The target is a copper-binding protein.

Target sequence: MINTIQAHVIGASRYSMDNGVKGAKVTIMQPSAQDNENQLGNQVSTMSAPYEILDQLHAFAPHMPCPLELDIEFRASGGKATMHVLAARKPSATGGQQQPASNGDKK

Starting nanobody (VHH) binder, numbered sequentially along the chain: EVQLVESGGGLVQAGGSLRLSCVASGIKIKYQWIAWYRQPPGNERDWVATINNDYTFYADSVKGRFTVSRDNAKNTLYLQMNSLEPEDTATYYCWDFIRRIWGQGTLVTVSS

Computed backbone of the complex, before any changes:
Amino acid sequence: MINTIQAHVIGASRYSMDNGVKGAKVTIMQPSAQDNENQLGNQVSTMSAPYEILDQLHAFAPHMPCPLELDIEFRASGGKATMHVLAARKPSATGGQQQPASNGDKK
Amino acid sequence: EVQLVESGGGLVQAGGSLRLSCVASGIKIKYQWIAWYRQPPGNERDWVATINNDYTFYADSVKGRFTVSRDNAKNTLYLQMNSLEPEDTATYYCWDFIRRIWGQGTLVTVSS
């Protein structure tokens, strides 16, 4: 199942360990909510991703932080839950208000 | 200290409904990415639904039957479960992606 969001991507990194384990992390930001008295500026979050996600992100690096469309999924492994980025691309030309596919139960 | 406490589980016949609650303390739920997961007996946890301010997401197996929502004044996340099937039998957990914590879980048993 694929869920799509628009997010401001700050950057990404990847790792390749000697035991063959590979992966990546994608870092996004969003402004602090105005009514959240305990936060200022922007808040960051990190999502997991496949090692190869950097190939999709490379062309956007000079423009980061920038809005991108991300396909994500919600995983559970090793007693923890994660958000995982499957793909990244530039936002839709229709204004970037595309709803996630899992959100088909509209009002 | 941040805590998530689930409730509302129980025994229900197939076709029935239940509403689960997840009460948060130590955080304000409106600022979180927060989710329901479930663990069927003898299986790993499976994702059910996620909500934040901008998005609501559902696993394919529950779309059209389950609705996630929240009441920010009560600092509570809900899962309305309709048209329950025996395959929905599981312990249901809430998870906060920011604080990376689970609640204790609430058991739902759907009998045929």

All structures here are computed rather than measured, as is every verdict on whether a mutation strengthens, weakens or preserves binding.

Q: Is p.Thr50Ser + p.Phe57Gly + p.Phe97Tyr likely to hurt the interaction of the parent (the best design so far) with the target?

A: Yes, it is predicted to hurt badly. In the parent, all three residues rest against target Phe74, while the new design cannot be placed reliably. Two side chains shrink and one gains a hydroxyl, which may spoil this nonpolar patch, but their effects cannot be separated.

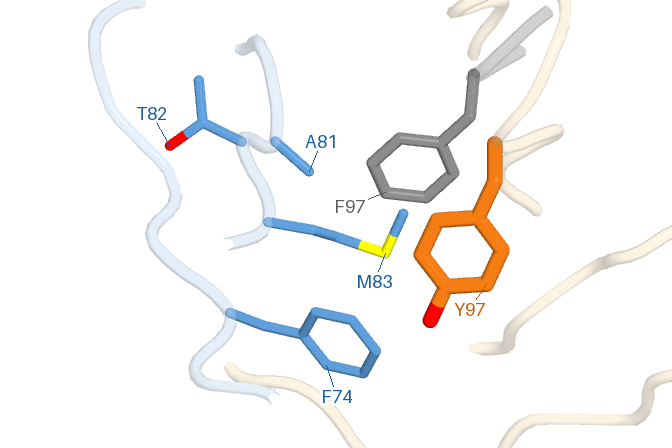
Binder p.Phe97Tyr near target Phe74, Ala81, Thr82 and Met83, with the old side chain gray, the new one orange and target residues blue. Each close-up shows one of several predicted models, with close polar atoms joined by dashes; the description keeps to bonds found in a majority of the models.

Q: Is the p.Tyr31Gln + p.Trp33Phe + p.Thr50Asn design a better predicted binder than the parent?

A: No, it is a far poorer one, with no dependable pose. The parent's Tyr31 hydrogen-bonds to target Asp35, and its Trp33 lies against target Ile5, Phe74 and Met83. A smaller ring at 33 and an amide at 50 may cover that surface less well.

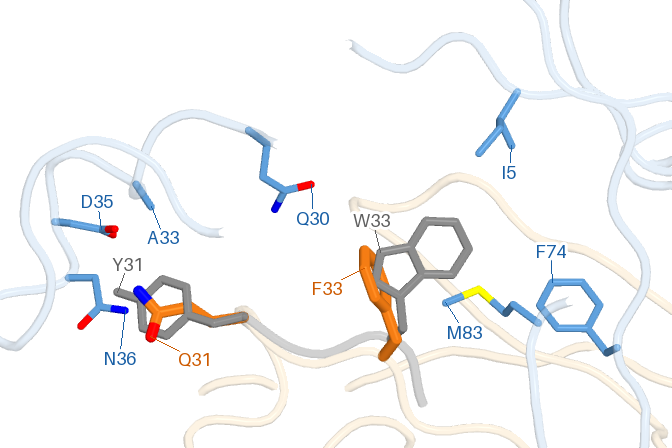
Binder p.Trp33Phe and p.Tyr31Gln, laid onto the parent's pose, near target Ile5, Asp35, Phe74 and Met83.

Q: Does p.Tyr31Phe + p.Arg100Met lose or gain predicted affinity?

A: It loses a great deal, and its placement becomes uncertain. Binder position 31 gives up a hydroxyl beside target Ala33, Asp35 and Asn36, while position 100 sheds a positive charge near target Lys80. Removing that repulsion looks favorable, so a purely nonpolar ring among polar neighbors is a plausible, unproven culprit.

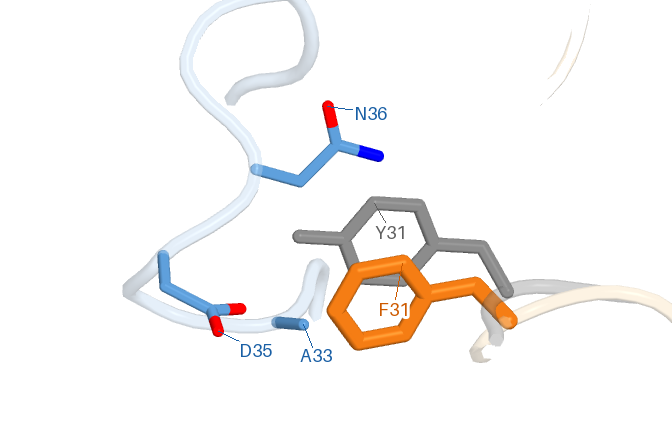
Binder p.Tyr31Phe, laid onto the parent's pose, near target Ala33, Asp35 and Asn36.

Q: Would you call p.Phe57Asn a gain or a loss in modelled binding?

A: Seemingly a large loss. The parent's Phe57, in CDR2, presses against target Asn3, Ile5 and Phe74, and with asparagine no convincing complex emerges. This lone mutation suggests that the position needs hydrophobic bulk.

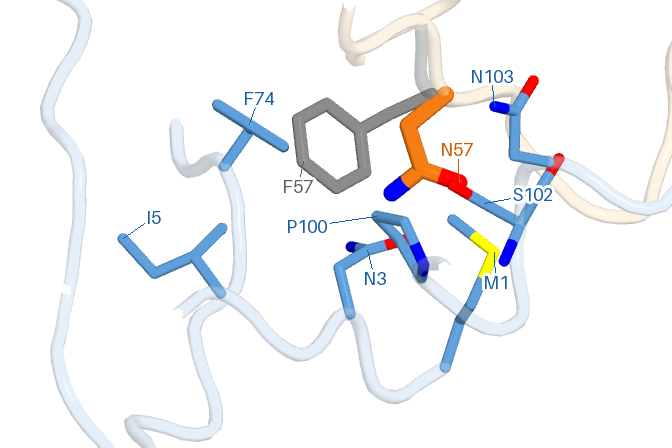
Binder p.Phe57Asn, laid onto the parent's pose, near target Asn3, Ile5 and Phe74.

Q: Suppose p.Thr50Leu + p.Phe57Asn + p.Tyr58Phe were present. Would predicted binding be poorer?

A: Yes, much poorer, again without a trustworthy pose. Binder Tyr58 has no lasting target contact to lose. Asn57 is already damaging alone, and a larger hydrophobic residue at 50, beside target Phe74, does not rescue this design.

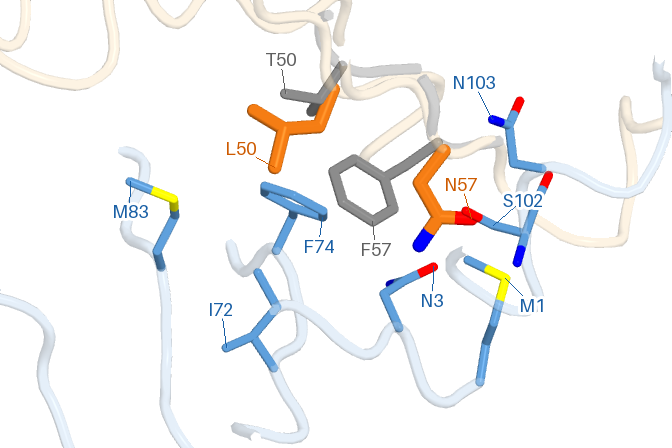
Binder p.Phe57Asn and p.Thr50Leu, laid onto the parent's pose, near target Asn3, Phe74 and Met83.

Q: Is p.Ile98Asn likely to hurt the interaction?

A: No, it should help. In CDR3, isoleucine only grazes target Ser45, whereas asparagine hydrogen-bonds to it. Giving the serine a polar partner probably explains the gain, even though binder Tyr31 stops packing against target Asp35. This design becomes the parent.

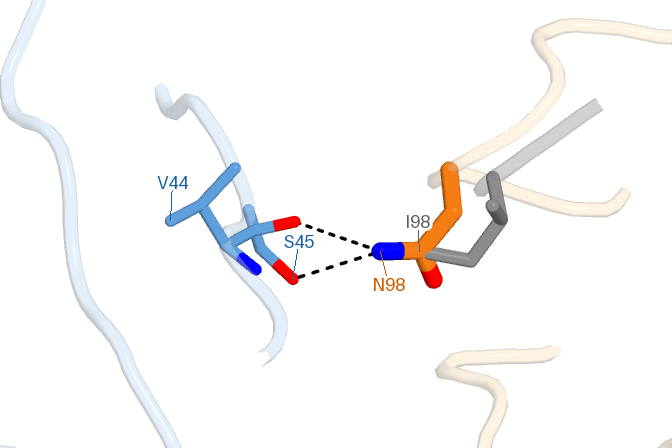
Binder p.Ile98Asn near target Val44 and Ser45.

Q: Is the p.Lys28His + p.Tyr31Asn design predicted to bind better than the parent?

A: No, they are on par, so the parent stays. Binder His28 finds a hydrogen bond to target Asn38, and binder Trp33 and Asn52 gain bonds to target Gln30. Binder Asn31 touches target Ser32 and Ala33 but lacks the tyrosine's bond to target Asp35. Gains and losses appear to cancel.

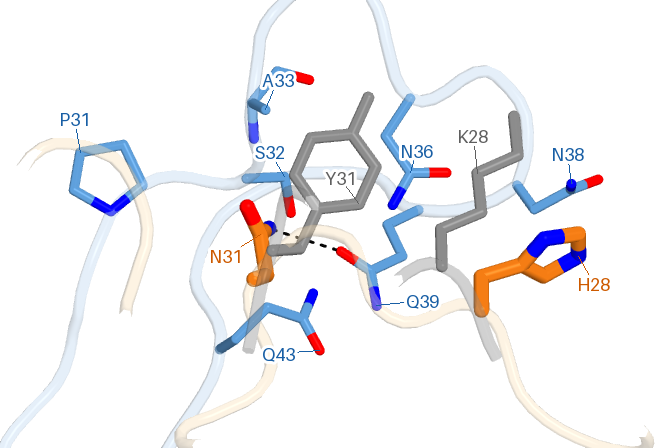
Binder p.Tyr31Asn and p.Lys28His near target Ser32, Ala33, Asn36 and Asn38.

Q: Does p.Tyr31Asn + p.Tyr55Leu + p.Arg100Gln lose or gain predicted affinity?

A: It gains, and all three mutations carry forward. The pose shifts, and binder Asn31 trades the tyrosine's bond to target Asp35 for bonds from its own backbone to target Gln30 and to the backbone of target Pro31. Binder Asn52 also bonds to target Gln30.

Binder Leu55 gives up the tyrosine's contacts with target Ile5 and Gln6, while neutral Gln100 removes the like charge beside target Lys80. The new bonds and reduced repulsion may both help, but no single mutation can take the credit.

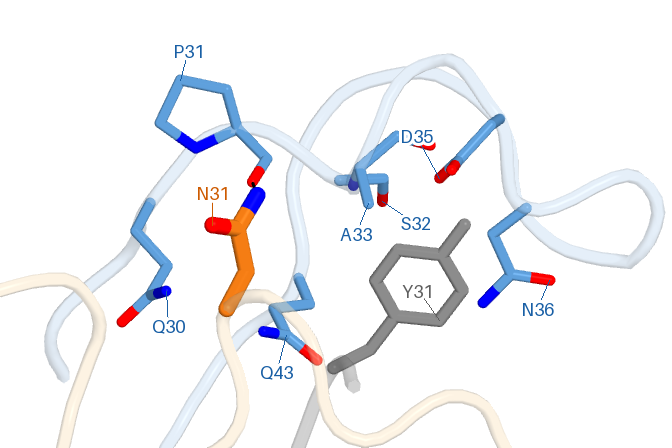
Binder p.Tyr31Asn near target Gln30, Pro31, Ala33 and Asp35.

Q: Is p.Thr50Val + p.Tyr58Gln a gain or a loss in computed binding?

A: Apparently a heavy loss. Binder Val50 still meets target Phe74, and position 58 still just brushes target Met1. Binder Trp33 does lose contact with target Phe74, but the contacts hardly explain so large a drop.

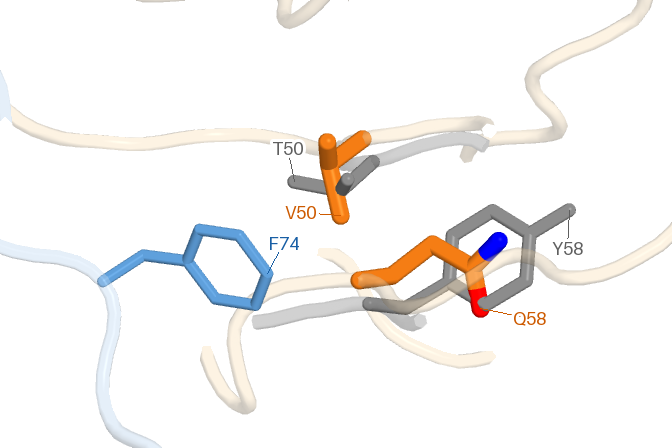
Binder p.Thr50Val and p.Tyr58Gln, with target Phe74.

Q: With p.Asn53Ser + p.Asp54Glu + p.Asn98Asp, would the binder be expected to do worse?

A: Yes, far worse. The pose shifts, although binder Asp98 keeps the hydrogen bond to target Ser45, and positions 53 and 54 had little or no contact to lose. Partly burying a new negative charge at 98 could be costly, though this design does not isolate that effect.

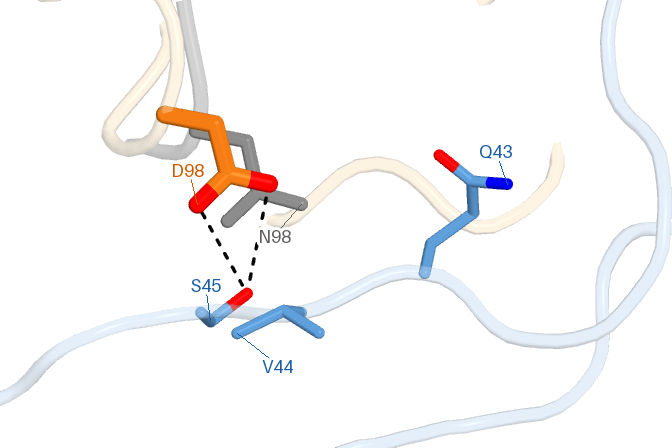
Binder p.Asn98Asp near target Gln43, Val44 and Ser45.

Q: Is p.Lys28His alone likely to hurt the interaction?

A: No, the predicted interaction stays about the same, and the parent is kept. Histidine settles against target Asn36, which lysine only skims. Extra contact with this loop seems to matter little.

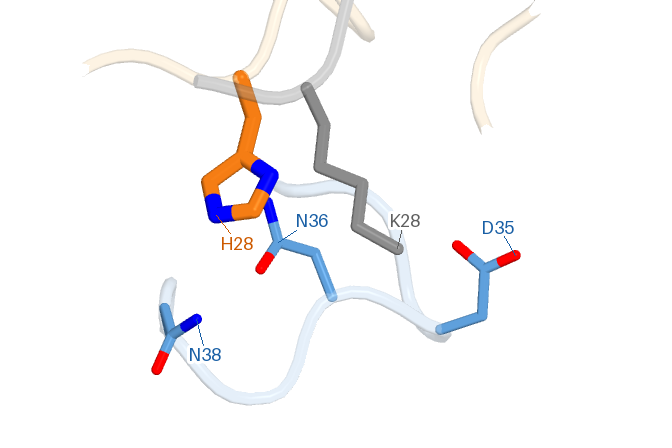
Binder p.Lys28His near target Asp35, Asn36 and Asn38.

Q: Is the p.Thr50Ile + p.Tyr58Phe + p.Trp95Arg design a better predicted binder than the parent?

A: No, it is a much poorer one, and it adopts a different pose. Binder Ile50 touches target Asn3 as well as Phe74, but Arg95 loses the tryptophan's packing against target Lys80 and Ala81. Replacing a broad ring with a positive charge beside a lysine is a likely contributor.

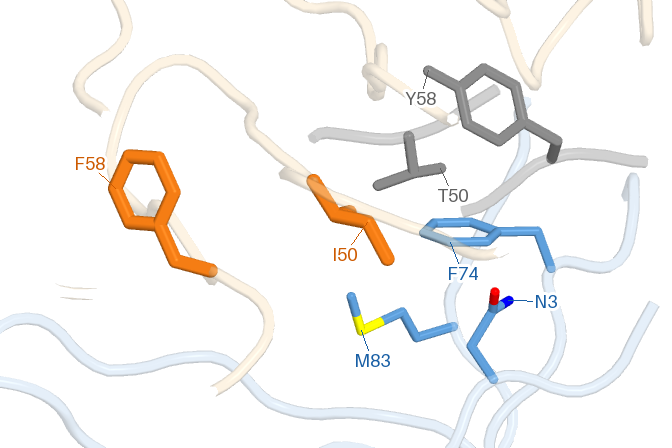
Binder p.Thr50Ile and p.Tyr58Phe near target Asn3, Phe74 and Met83.

Q: Does p.Leu55Phe lose or gain predicted affinity?

A: Neither, so leucine stays. The ring reaches Gln99 in the target's tail, where leucine makes no persistent contact. That tail may be too mobile to offer much grip.

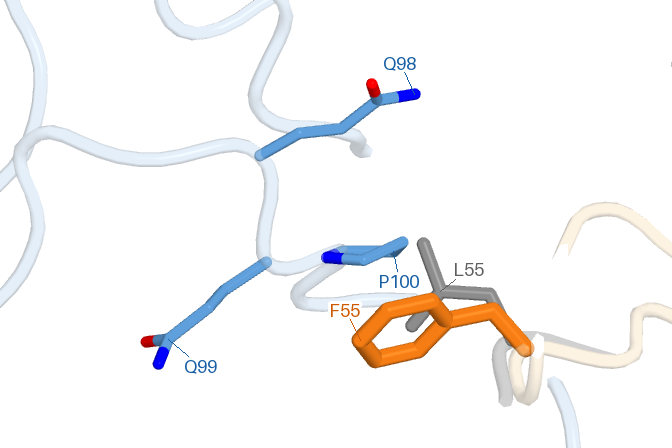
Binder p.Leu55Phe near target Gln98, Gln99 and Pro100.

Q: Would you call p.Asn31Met + p.Thr50Leu a gain or a loss in modelled binding?

A: Seemingly a large loss. Binder Met31 keeps its backbone bond to target Gln30 but loses the bond to target Pro31, while Leu50 still touches target Phe74. The pose shifts: despite some new packing, binder Trp33 leaves target Phe74 and binder Asn52 loses its bond to target Gln30. The larger side chains may be pushing the surfaces out of register.

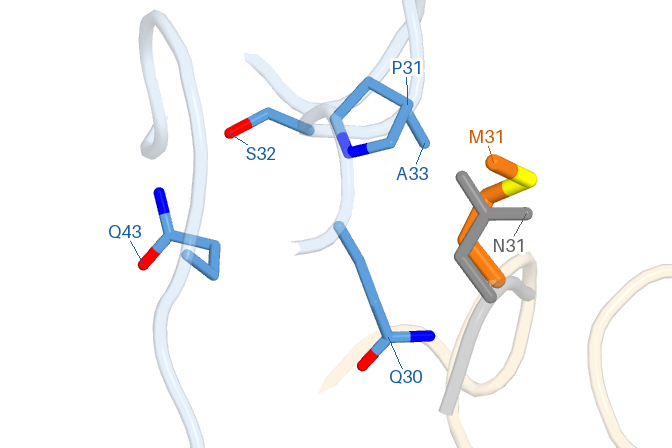
Binder p.Asn31Met near target Gln30, Pro31 and Ala33.

Q: Suppose p.Trp33Tyr + p.Phe97Met were present. Would predicted binding be poorer?

A: Yes, much poorer. Both binder positions still touch target Met83, but Tyr33 loses the tryptophan's contacts with target Ile5 and Phe74 and its hydrogen bond to target Gln30. Binder Met97 leaves target Phe74, Ala81 and Thr82 for Ser45 and Met47, and binder Asn98 loses its bond to target Ser45. The original rings appear to fit this surface better.

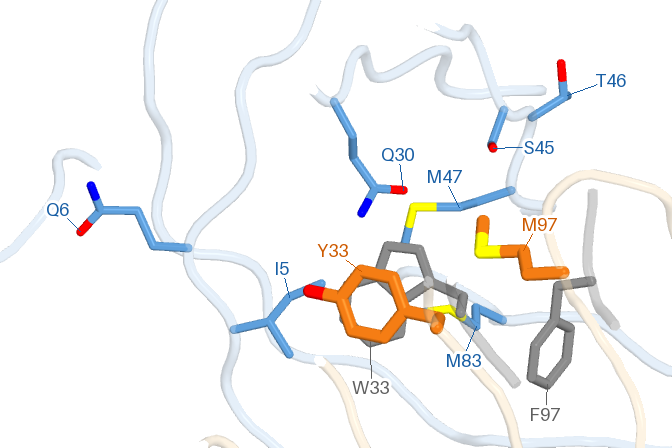
Binder p.Trp33Tyr and p.Phe97Met near target Ile5, Gln30, Ser45, Met47 and Met83.

Q: Is p.Asn53Gly + p.Phe57Leu likely to hurt the interaction?

A: No, it is predicted to help, and this design becomes the parent. Binder Leu57 keeps contact with target Asn3 and Phe74, though not Ile5, consistent with this position needing hydrophobic bulk but no ring. Binder Gly53 gives up only a faint contact with target Gln30. Binder Asn31 and Trp33 also lose contacts, so the contacts do not explain the gain; glycine might let CDR2 relax.

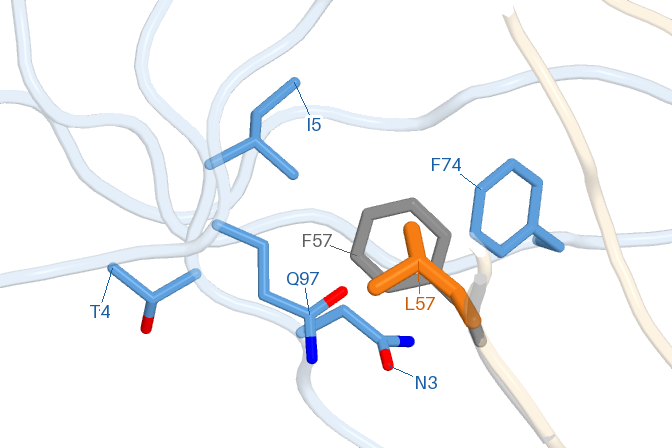
Binder p.Phe57Leu near target Asn3, Ile5 and Phe74.

Q: On this parent, does p.Leu55Phe make a better predicted binder?

A: No, a poorer one. Binder Leu55 now lies against target Gln98, and phenylalanine exchanges that for a glancing touch on target Ile5. The same mutation was neutral earlier, so its effect seems to depend on the surrounding loop.

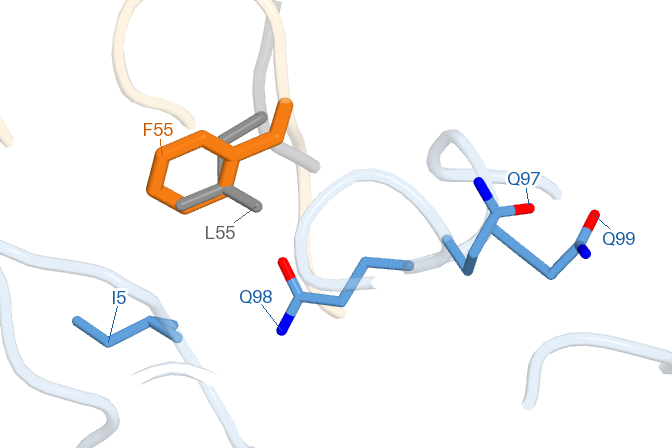
Binder p.Leu55Phe near target Ile5, Gln97, Gln98 and Gln99.

The best design overall carries p.Tyr31Asn + p.Asn53Gly + p.Tyr55Leu + p.Phe57Leu + p.Ile98Asn + p.Arg100Gln. It is predicted to bind far better than the starting nanobody, with a confidently modelled interface.

Its sequence: EVQLVESGGGLVQAGGSLRLSCVASGIKIKNQWIAWYRQPPGNERDWVATINGDLTLYADSVKGRFTVSRDNAKNTLYLQMNSLEPEDTATYYCWDFNRQIWGQGTLVTVSS

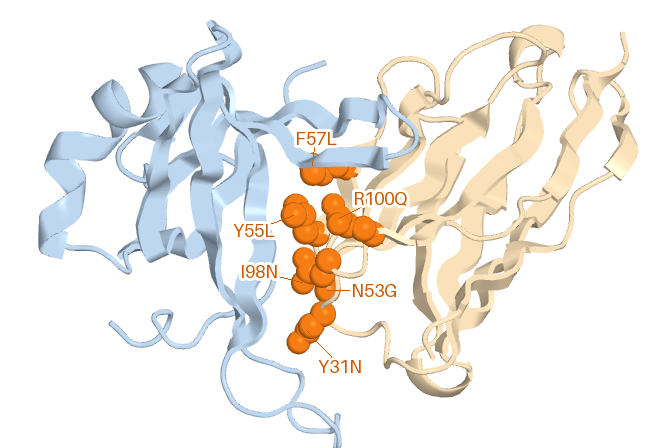
The whole final complex, with the target pale blue, the binder pale orange and side chains that differ from the start as orange spheres.

The predictions favor a binder that covers the target's nonpolar strand surface around Ile5, Phe74, Ala81 and Met83. Binder Trp33, Trp95 and Phe97 supply large rings, supported by Thr50 and a hydrophobic residue at 57, where leucine serves. Framework Tyr37, Trp47 and Trp102, never varied, extend the packing, with Tyr37 and Trp102 also bonding to the backbone of target Arg75 and Gly79, respectively.

Around that core, the predictions favor neutral polar partners: binder Asn98 for target Ser45, and binder Asn31, Trp33 and Asn52 for target Gln30. Binder Lys30 pairs with target Asp35. Glutamine at binder position 100 avoids a like charge near target Lys80, and Gly53 and Leu55 suit the final CDR2.

They argue most directly against asparagine at binder position 57 and, in the final loop, phenylalanine at 55. Every design that replaces binder Trp33, Thr50, Trp95 or Phe97, or puts aspartate at 98, also fares much worse, although each of those mutations comes with others.